Variants of an antibody Fv against a PqqD family protein

A tyrosine sits among the strands of the site examined here, on a PqqD family protein from Alphaproteobacteria, with a short loop to one side and a helix to the other. The structures were modeled, so every effect on binding is a prediction rather than a measurement.

Target sequence: MVTIDTVLVRTDHCLVSEIDNELVMMDVQSGHYFTLDAIGNNIWNRLEQPVRVGDLCVILEQAYAAPLDVITADVLRLLDSMAGEGLVKVAA

Starting Fv: VH: EVQLVESGGGLVQPGGSLRLSCVASGLTSDRAGMSWVRQAPGKGLEWVSAIFPALGETYYSDSVKGRFTISRDSSMNTLYLQMDSLRVEDTAVYFCARNEPPPYGGIKRGSWLFEYWGQGTLVTVSS VL: QSVVTQPPSVSAAPGQKVTISCSGGSFLGDVASVSWYQQLPGTAPKLLIYDNNKRPSGIPDRFSGSKSGTSATLDITGLQTGDEADYYCGTFDSSKRTFVFGGGTKLTVL

Backbone model:
Amino acid sequence: MVTIDTVLVRTDHCLVSEIDNELVMMDVQSGHYFTLDAIGNNIWNRLEQPVRVGDLCVILEQAYAAPLDVITADVLRLLDSMAGEGLVKVAA
Amino acid sequence: EVQLVESGGGLVQPGGSLRLSCVASGLTSDRAGMSWVRQAPGKGLEWVSAIFPALGETYYSDSVKGRFTISRDSSMNTLYLQMDSLRVEDTAVYFCARNEPPPYGGIKRGSWLFEYWGQGTLVTVSS
Amino acid sequence: QSVVTQPPSVSAAPGQKVTISCSGGSFLGDVASVSWYQQLPGTAPKLLIYDNNKRPSGIPDRFSGSKSGTSATLDITGLQTGDEADYYCGTFDSSKRTFVFGGGTKLTVL
């Protein structure tokens, strides 16, 4: 379960292509194929280096001018899905 | 509803060439992967080649690599298989197949899988 | 070339259950998804199961799939004469970045 205190980083085993500010991805270990919308693309780019989820949510609040509690709920939901698919991992 | 129609099969001599076409209709996205799968008479399914246009990737089975070329036109509704240096072992019904692509937005899992299939076109390589 | 093994044939009476296995060494490991296809005589294949155990719309729940380790199974319950077909499993081969079908299983319903 991902929380606001979790430190995450994206995996390095995906082929990624950006089209119209969205991502199309293939995990070369599983052959699974994913799409991320513009917000998911932003999150993916910010996960190139380890980041604490709470800090990520503050950055996104500023970028999208949305209430922090709404941003946090949506980000946690997305990151749980990404973790379940093996696209992100807990950093030390 | 997605529909796939293959054409271009026929009789060809060993060493010859043939180009197969697959016309797709009812597409919901231009981002899905598409494949050719073949079946020799009385035999099982063999995956031949795939193209993933959004990723810019093409893949081939070892049995056809270097001899076959998969491509798609810029309108993204016609899939091709150029078959060169044909061998008797290439004799088969050739199907085109694809999956329904994930909807845009969010995280959605797609796979190497074949949700939609054409009816197939027969290629016979014989002297 | 990678080998994905299925029994060449299985048979059972109407109303009974049949299980078709699919095994393929290390590349059928924990990360790869298995899909299953039905091919009725003289027709194109049809997707029955994807992501190991999920059914597309229109596939009845008497078809079910599972995967454990390097092995997968397709279970067909309440067998009907219309289920007589060839059945194929398939999966991604990450080492070659290719797709591999099993050799196929002929189901006879008597």

Binder residues carry H: (heavy chain) or L: (light chain), and unprefixed residues are the target's. Numbering is sequential along each chain. Each variant was built on and compared with the working design, the best so far.

1. H:A54G (CDR-H2) and H:I107M (CDR-H3) replaced an alanine touching S17 and V24 and an isoleucine lying against F34, L36, L78, M82 and L87. Predicted affinity decreased. Methionine traded L78 for S81 and E85, glycine lost the backbone hydrogen bond to S17, and H:L55 left L15, V16 and V24. Looser strand contact may have contributed.

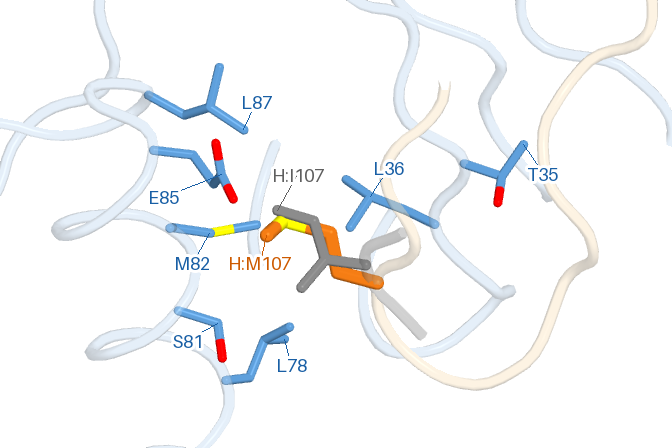
H:I107M near L36, L78, M82 and L87, with the old side chain gray, the new one orange and target residues blue. Each close-up shows one of several predicted models, with close polar atoms joined by dashes; some don't hold up in repeat predictions, and the text doesn't count them.

2. H:R31F (CDR-H1) removed an arginine that touched I19 and formed a salt bridge with E22, while L:V31S (CDR-L1) replaced a valine against S30. Predicted binding was essentially unchanged, and neither edit was kept. Phenylalanine met V24 and T35, and serine hydrogen-bonded to the Q29 backbone, perhaps offsetting the losses.

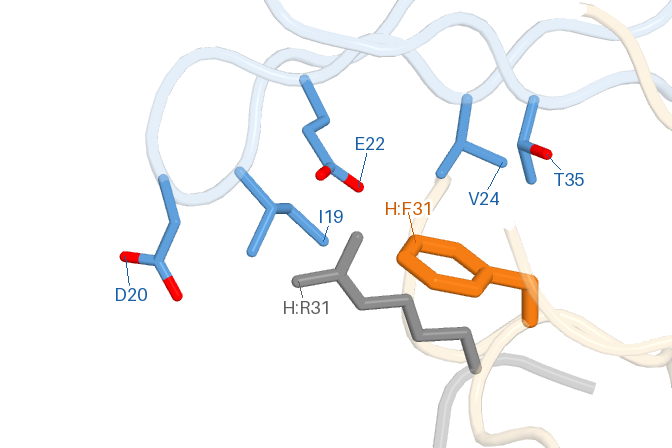
H:R31F with I19, E22, V24 and T35.

3. H:E57D shortened a glutamate resting on L15. H:R109K replaced an arginine that lay against F34, hydrogen-bonded to H32 and paired with E85. The pair was predicted to weaken binding greatly. Aspartate hardly reached L15, and lysine kept the salt bridge but lost the H32 bond, suggesting that charge alone may not replace arginine's branched tip.

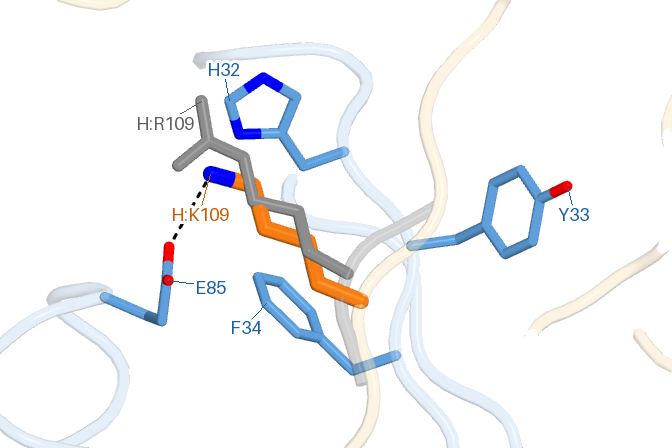
H:R109K with H32, F34 and E85.

4. H:K108E reversed a charge at the margin of Y33, F34 and T35, and L:F92Y (CDR-L3) added a hydroxyl to a ring against S30 and G31. Predicted affinity stayed about level, so the working design stood. Tyrosine gained packing and a backbone hydrogen bond at V28, while glutamate remained peripheral. The added contacts brought no evident net benefit.

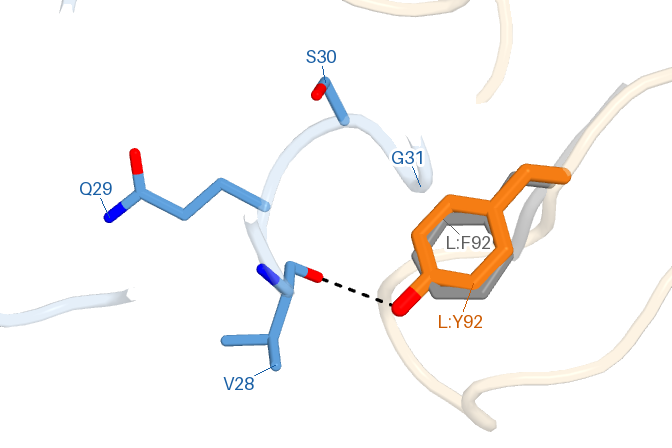
L:F92Y with V28, Q29, S30 and G31.

5. H:F52I removed a ring against Y33, and L:S33N enlarged a serine hydrogen-bonded to H32. By the model, this variant was far less likely to bind. Asparagine kept the bond, but isoleucine only grazed Y33, and H:P102 and H:P103 lost their contacts with Y33 and T35. The flat ring probably helped seat this region.

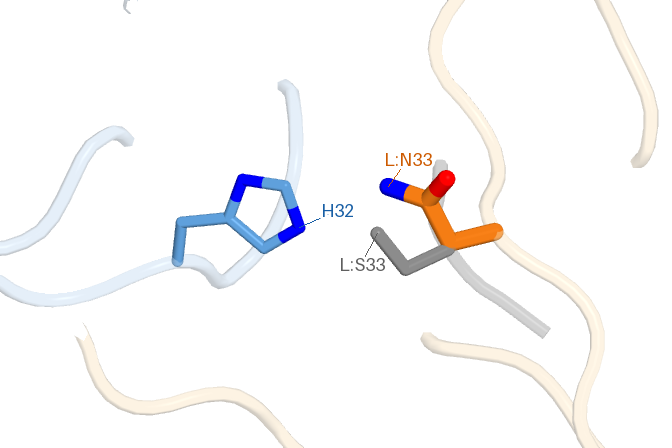
L:S33N with H32.

6. H:G106D and H:G110K replaced two CDR-H3 glycines, the first skirting T35, L36 and D37, the second paired backbone to backbone with Y33. The edits were expected to hurt binding. Lysine preserved that pairing and added packing on Y33, but aspartate lay near D37. Charge repulsion or lost glycine flexibility could account for the result.

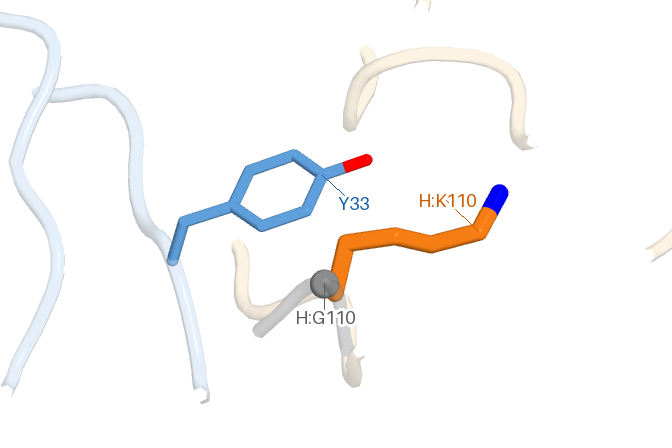
H:G110K with Y33.

7. H:A54Q enlarged the alanine touching S17 and V24, and H:G110I replaced the glycine paired with Y33. Predicted affinity fell. Both backbone bonds survived, glutamine reached I19 and isoleucine met Y33, but H:W112 left M26. As in variant 6, a side chain at H:110 may have been awkward despite its extra contact.

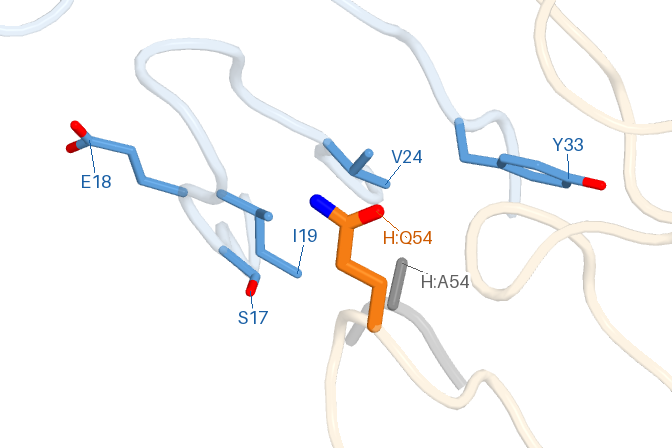
H:A54Q with S17, I19, V24 and Y33.

8. H:E57Y and L:R97D replaced residues resting on L15 and V28, respectively. They were predicted to impair binding severely. Tyrosine still touched L15, whereas aspartate scarcely reached V28 and H:W112 lost M26. Arginine's long aliphatic stem plausibly suited the valine better than a short carboxylate.

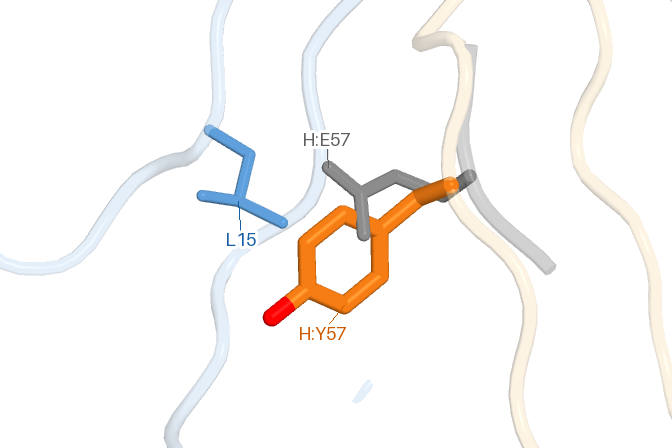
H:E57Y with L15.

9. H:L55Y replaced a leucine nestled among L15, V16, V24, M26 and Y33, while L:V31I lengthened the valine against S30. Predicted affinity dropped sharply. Isoleucine added Q29, but tyrosine touched only V24, M25 and M26. Its rigid ring seemed to fit this hydrophobic patch less well than branched leucine.

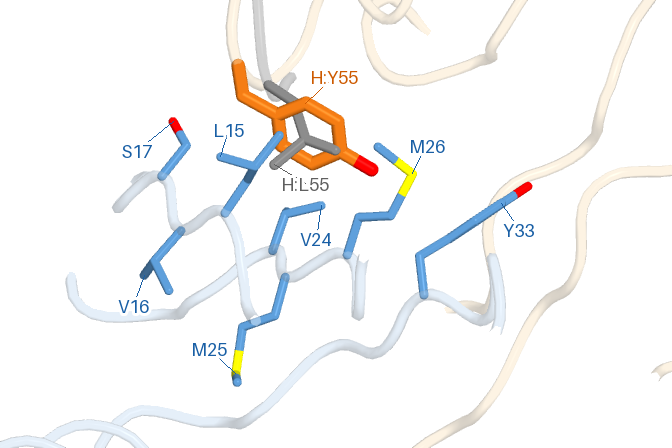
H:L55Y with L15, V16, V24, M25, M26 and Y33.

10. H:I107M replaced the isoleucine between the F34 strand and the M82 helix, and H:S111A removed the hydroxyl from a serine grazing G31, H32 and Y33. The pair was predicted to strengthen binding and entered the working design. Alanine met M26 and Y33 and bonded to the G31 backbone, while H:G105 and H:G106 gained backbone bonds to T35. Methionine touched only S81 and M82, and H:R109 lost its salt bridge. Closer backbone pairing may have outweighed these losses.

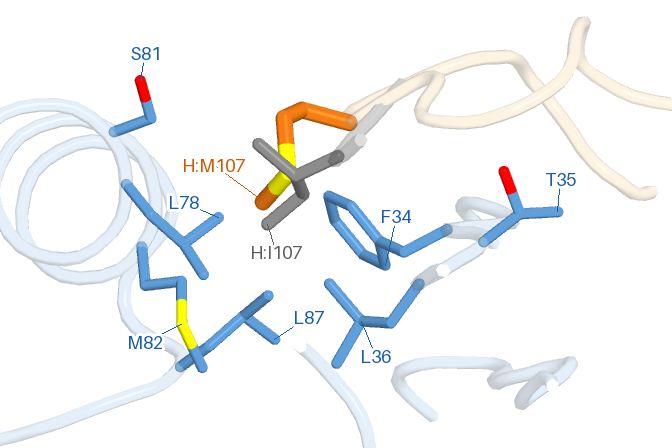
H:I107M with F34, L36, S81 and M82.

11. H:N99D charged an asparagine at the edge of Y33, and H:A111Y enlarged the alanine contacting M26, G31 and Y33. The edits were expected to hurt binding badly. Aspartate remained marginal, while tyrosine lost the alanine's packing and backbone bond, and backbone bonds from other residues to Y33 and T35 disappeared. There was probably too little room for a ring at H:111.

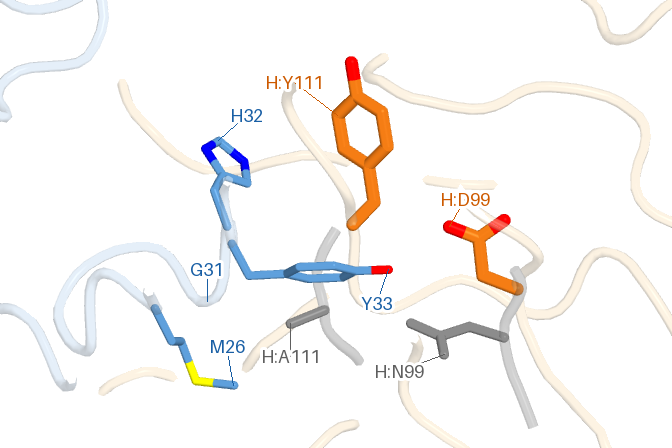
H:A111Y and H:N99D with M26, G31, H32 and Y33.

12. H:R31Y replaced an arginine that now touched V24 and the Y33 backbone, and L:F92Y modified the ring against V28, S30 and G31. Predicted affinity increased, and both edits were carried forward. H:Y31 lay on V24 and T35 and hydrogen-bonded to E22, L:Y92 bonded to the V28 backbone, and H:Y104 gained a bond to E85. Tyrosine may suit both sites by combining packing with a polar tip, although neither edit was tested alone.

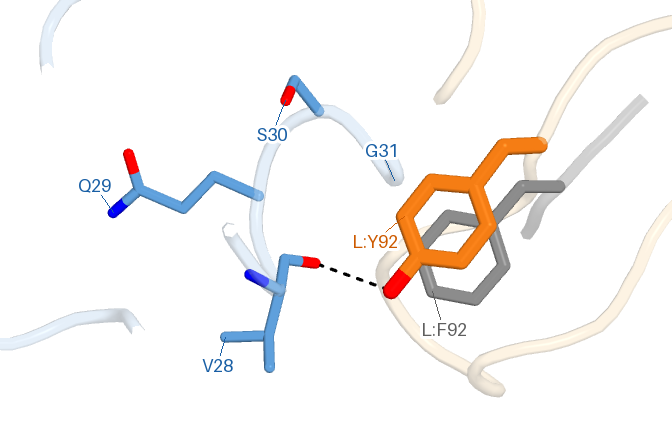
L:F92Y with V28, Q29, S30 and G31.

13. H:A54G trimmed the alanine touching S17 and V24, and H:N99D replaced an asparagine now hydrogen-bonded to Y33. The variant was more likely to bind, by the model, and became the working design. Glycine lost V24 but held the S17 bond, aspartate kept one of two bonds to Y33, and H:Y31 reached I19. These small shifts did not clearly explain the gain. Both edits had appeared in weaker variants, so context evidently mattered.

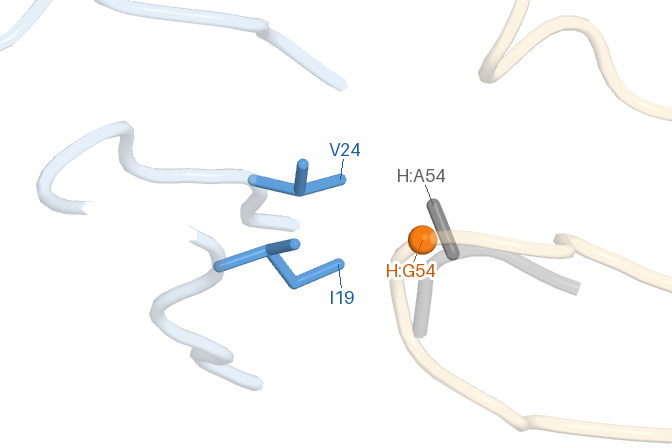
H:A54G with I19 and V24.

14. H:L55A truncated the leucine covering L15, V16, V24, M25 and M26, while H:G106F replaced a glycine just brushing L78. A large decrease in affinity was predicted. Phenylalanine reached D37, D74 and L78, but alanine made only a backbone bond to S17, which H:G54 lost. Uncovering the hydrophobic patch was a likely cause.

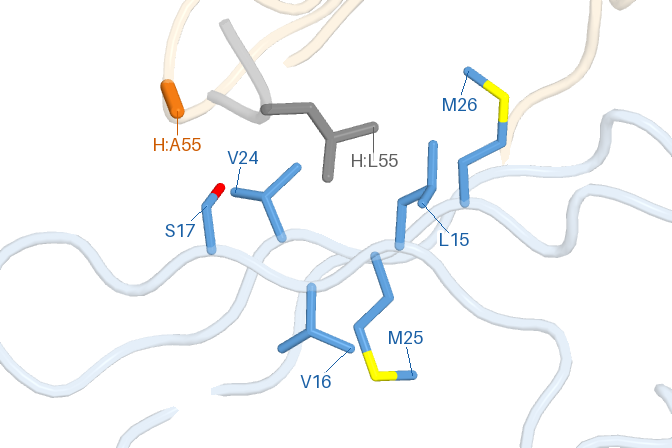
H:L55A with L15, V16, S17, V24, M25 and M26.

15. H:G105M replaced a glycine whose backbone bonded to S81, and L:Y92T removed the ring against V28, S30 and G31. The model rated binding far less likely. No reliable bound arrangement emerged, so new contacts could not be assigned. Either crowding near the helix or lost aromatic packing might have been responsible.

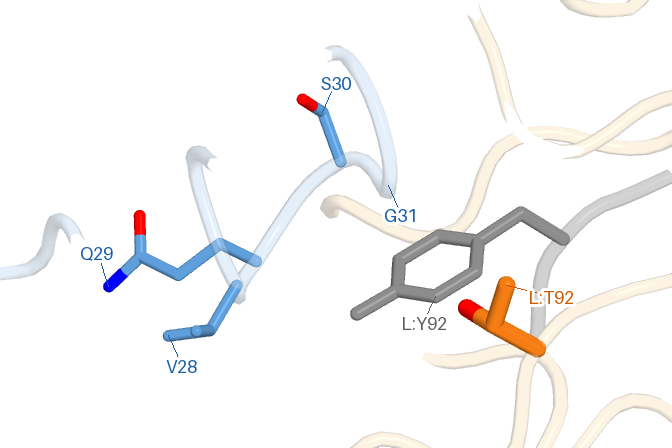
L:Y92T with V28, Q29, S30 and G31.

16. H:Y59Q replaced a tyrosine at the fringe of L15 and M26, and H:R109D reversed the charge of the arginine again engaging H32, F34 and E85. Predicted binding weakened substantially. Glutamine made no stable contact. Aspartate touched H32 without hydrogen-bonding and sat near E85, probably turning attraction into repulsion.

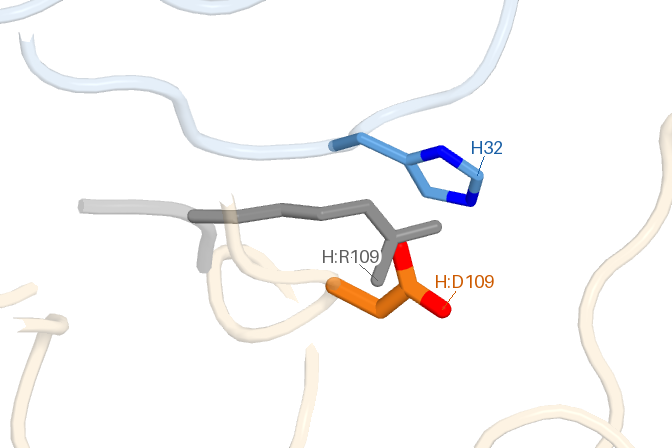
H:R109D with H32, the old binder overlaid on the new pose.

17. H:G33L and H:G105L replaced glycines whose backbones bonded to Y33 and S81, respectively. The edits were predicted to impair binding markedly. Each leucine kept the bond and packed against its partner, while H:Y104 left S81. The contacts explained little, though the loops may have depended on glycine's small size or flexibility.

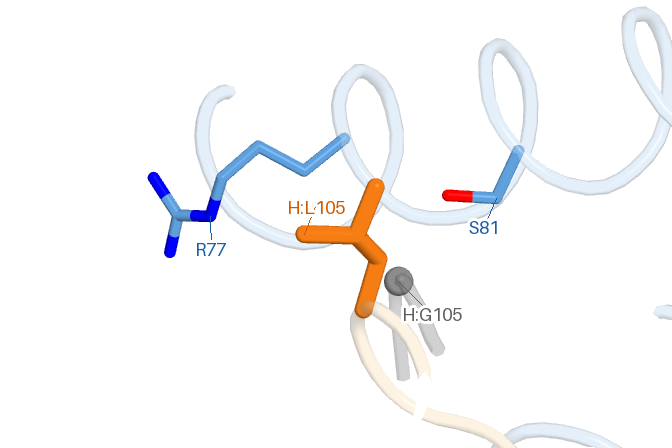
H:G105L with R77 and S81.

Variant 13 was the best overall, carrying H:R31Y, H:A54G, H:N99D, H:I107M, H:S111A and L:F92Y. It was predicted to bind far better than the starting Fv, with a confidently modeled interface.

Final Fv: VH: EVQLVESGGGLVQPGGSLRLSCVASGLTSDYAGMSWVRQAPGKGLEWVSAIFPGLGETYYSDSVKGRFTISRDSSMNTLYLQMDSLRVEDTAVYFCARDEPPPYGGMKRGAWLFEYWGQGTLVTVSS VL: QSVVTQPPSVSAAPGQKVTISCSGGSFLGDVASVSWYQQLPGTAPKLLIYDNNKRPSGIPDRFSGSKSGTSATLDITGLQTGDEADYYCGTYDSSKRTFVFGGGTKLTVL

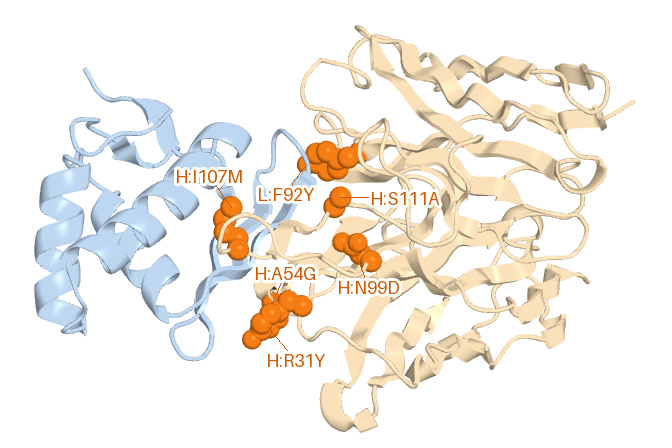
The final complex, with the target pale blue, the binder pale orange and side chains that differ from the start as orange spheres.

The predictions favor a binder that pairs the CDR-H3 backbone with Y33 and T35 and covers the hydrophobic surfaces on either side. H:L55 fills the patch of L15, V16, V24, M25 and M26, with aromatic H:F52 against Y33 and H:W112 against M26 and G31. A flexible hydrophobic residue, H:M107, lies among F34, L36, L78, M82 and L87, while arginine at H:109 spans H32 and E85. Tyrosines at H:31 and L:92 suit the flanks, near V24 and V28.

Because edits came in pairs, individual preferences remain inferences. The predictions favor keeping H:54 and H:111 small and retaining glycine at H:33, H:105, H:106 and H:110. They disfavor acidic side chains near D37 or E85, a much smaller or larger residue at H:55, and loss of the ring at H:52 or L:92 or of the long side chain at L:97.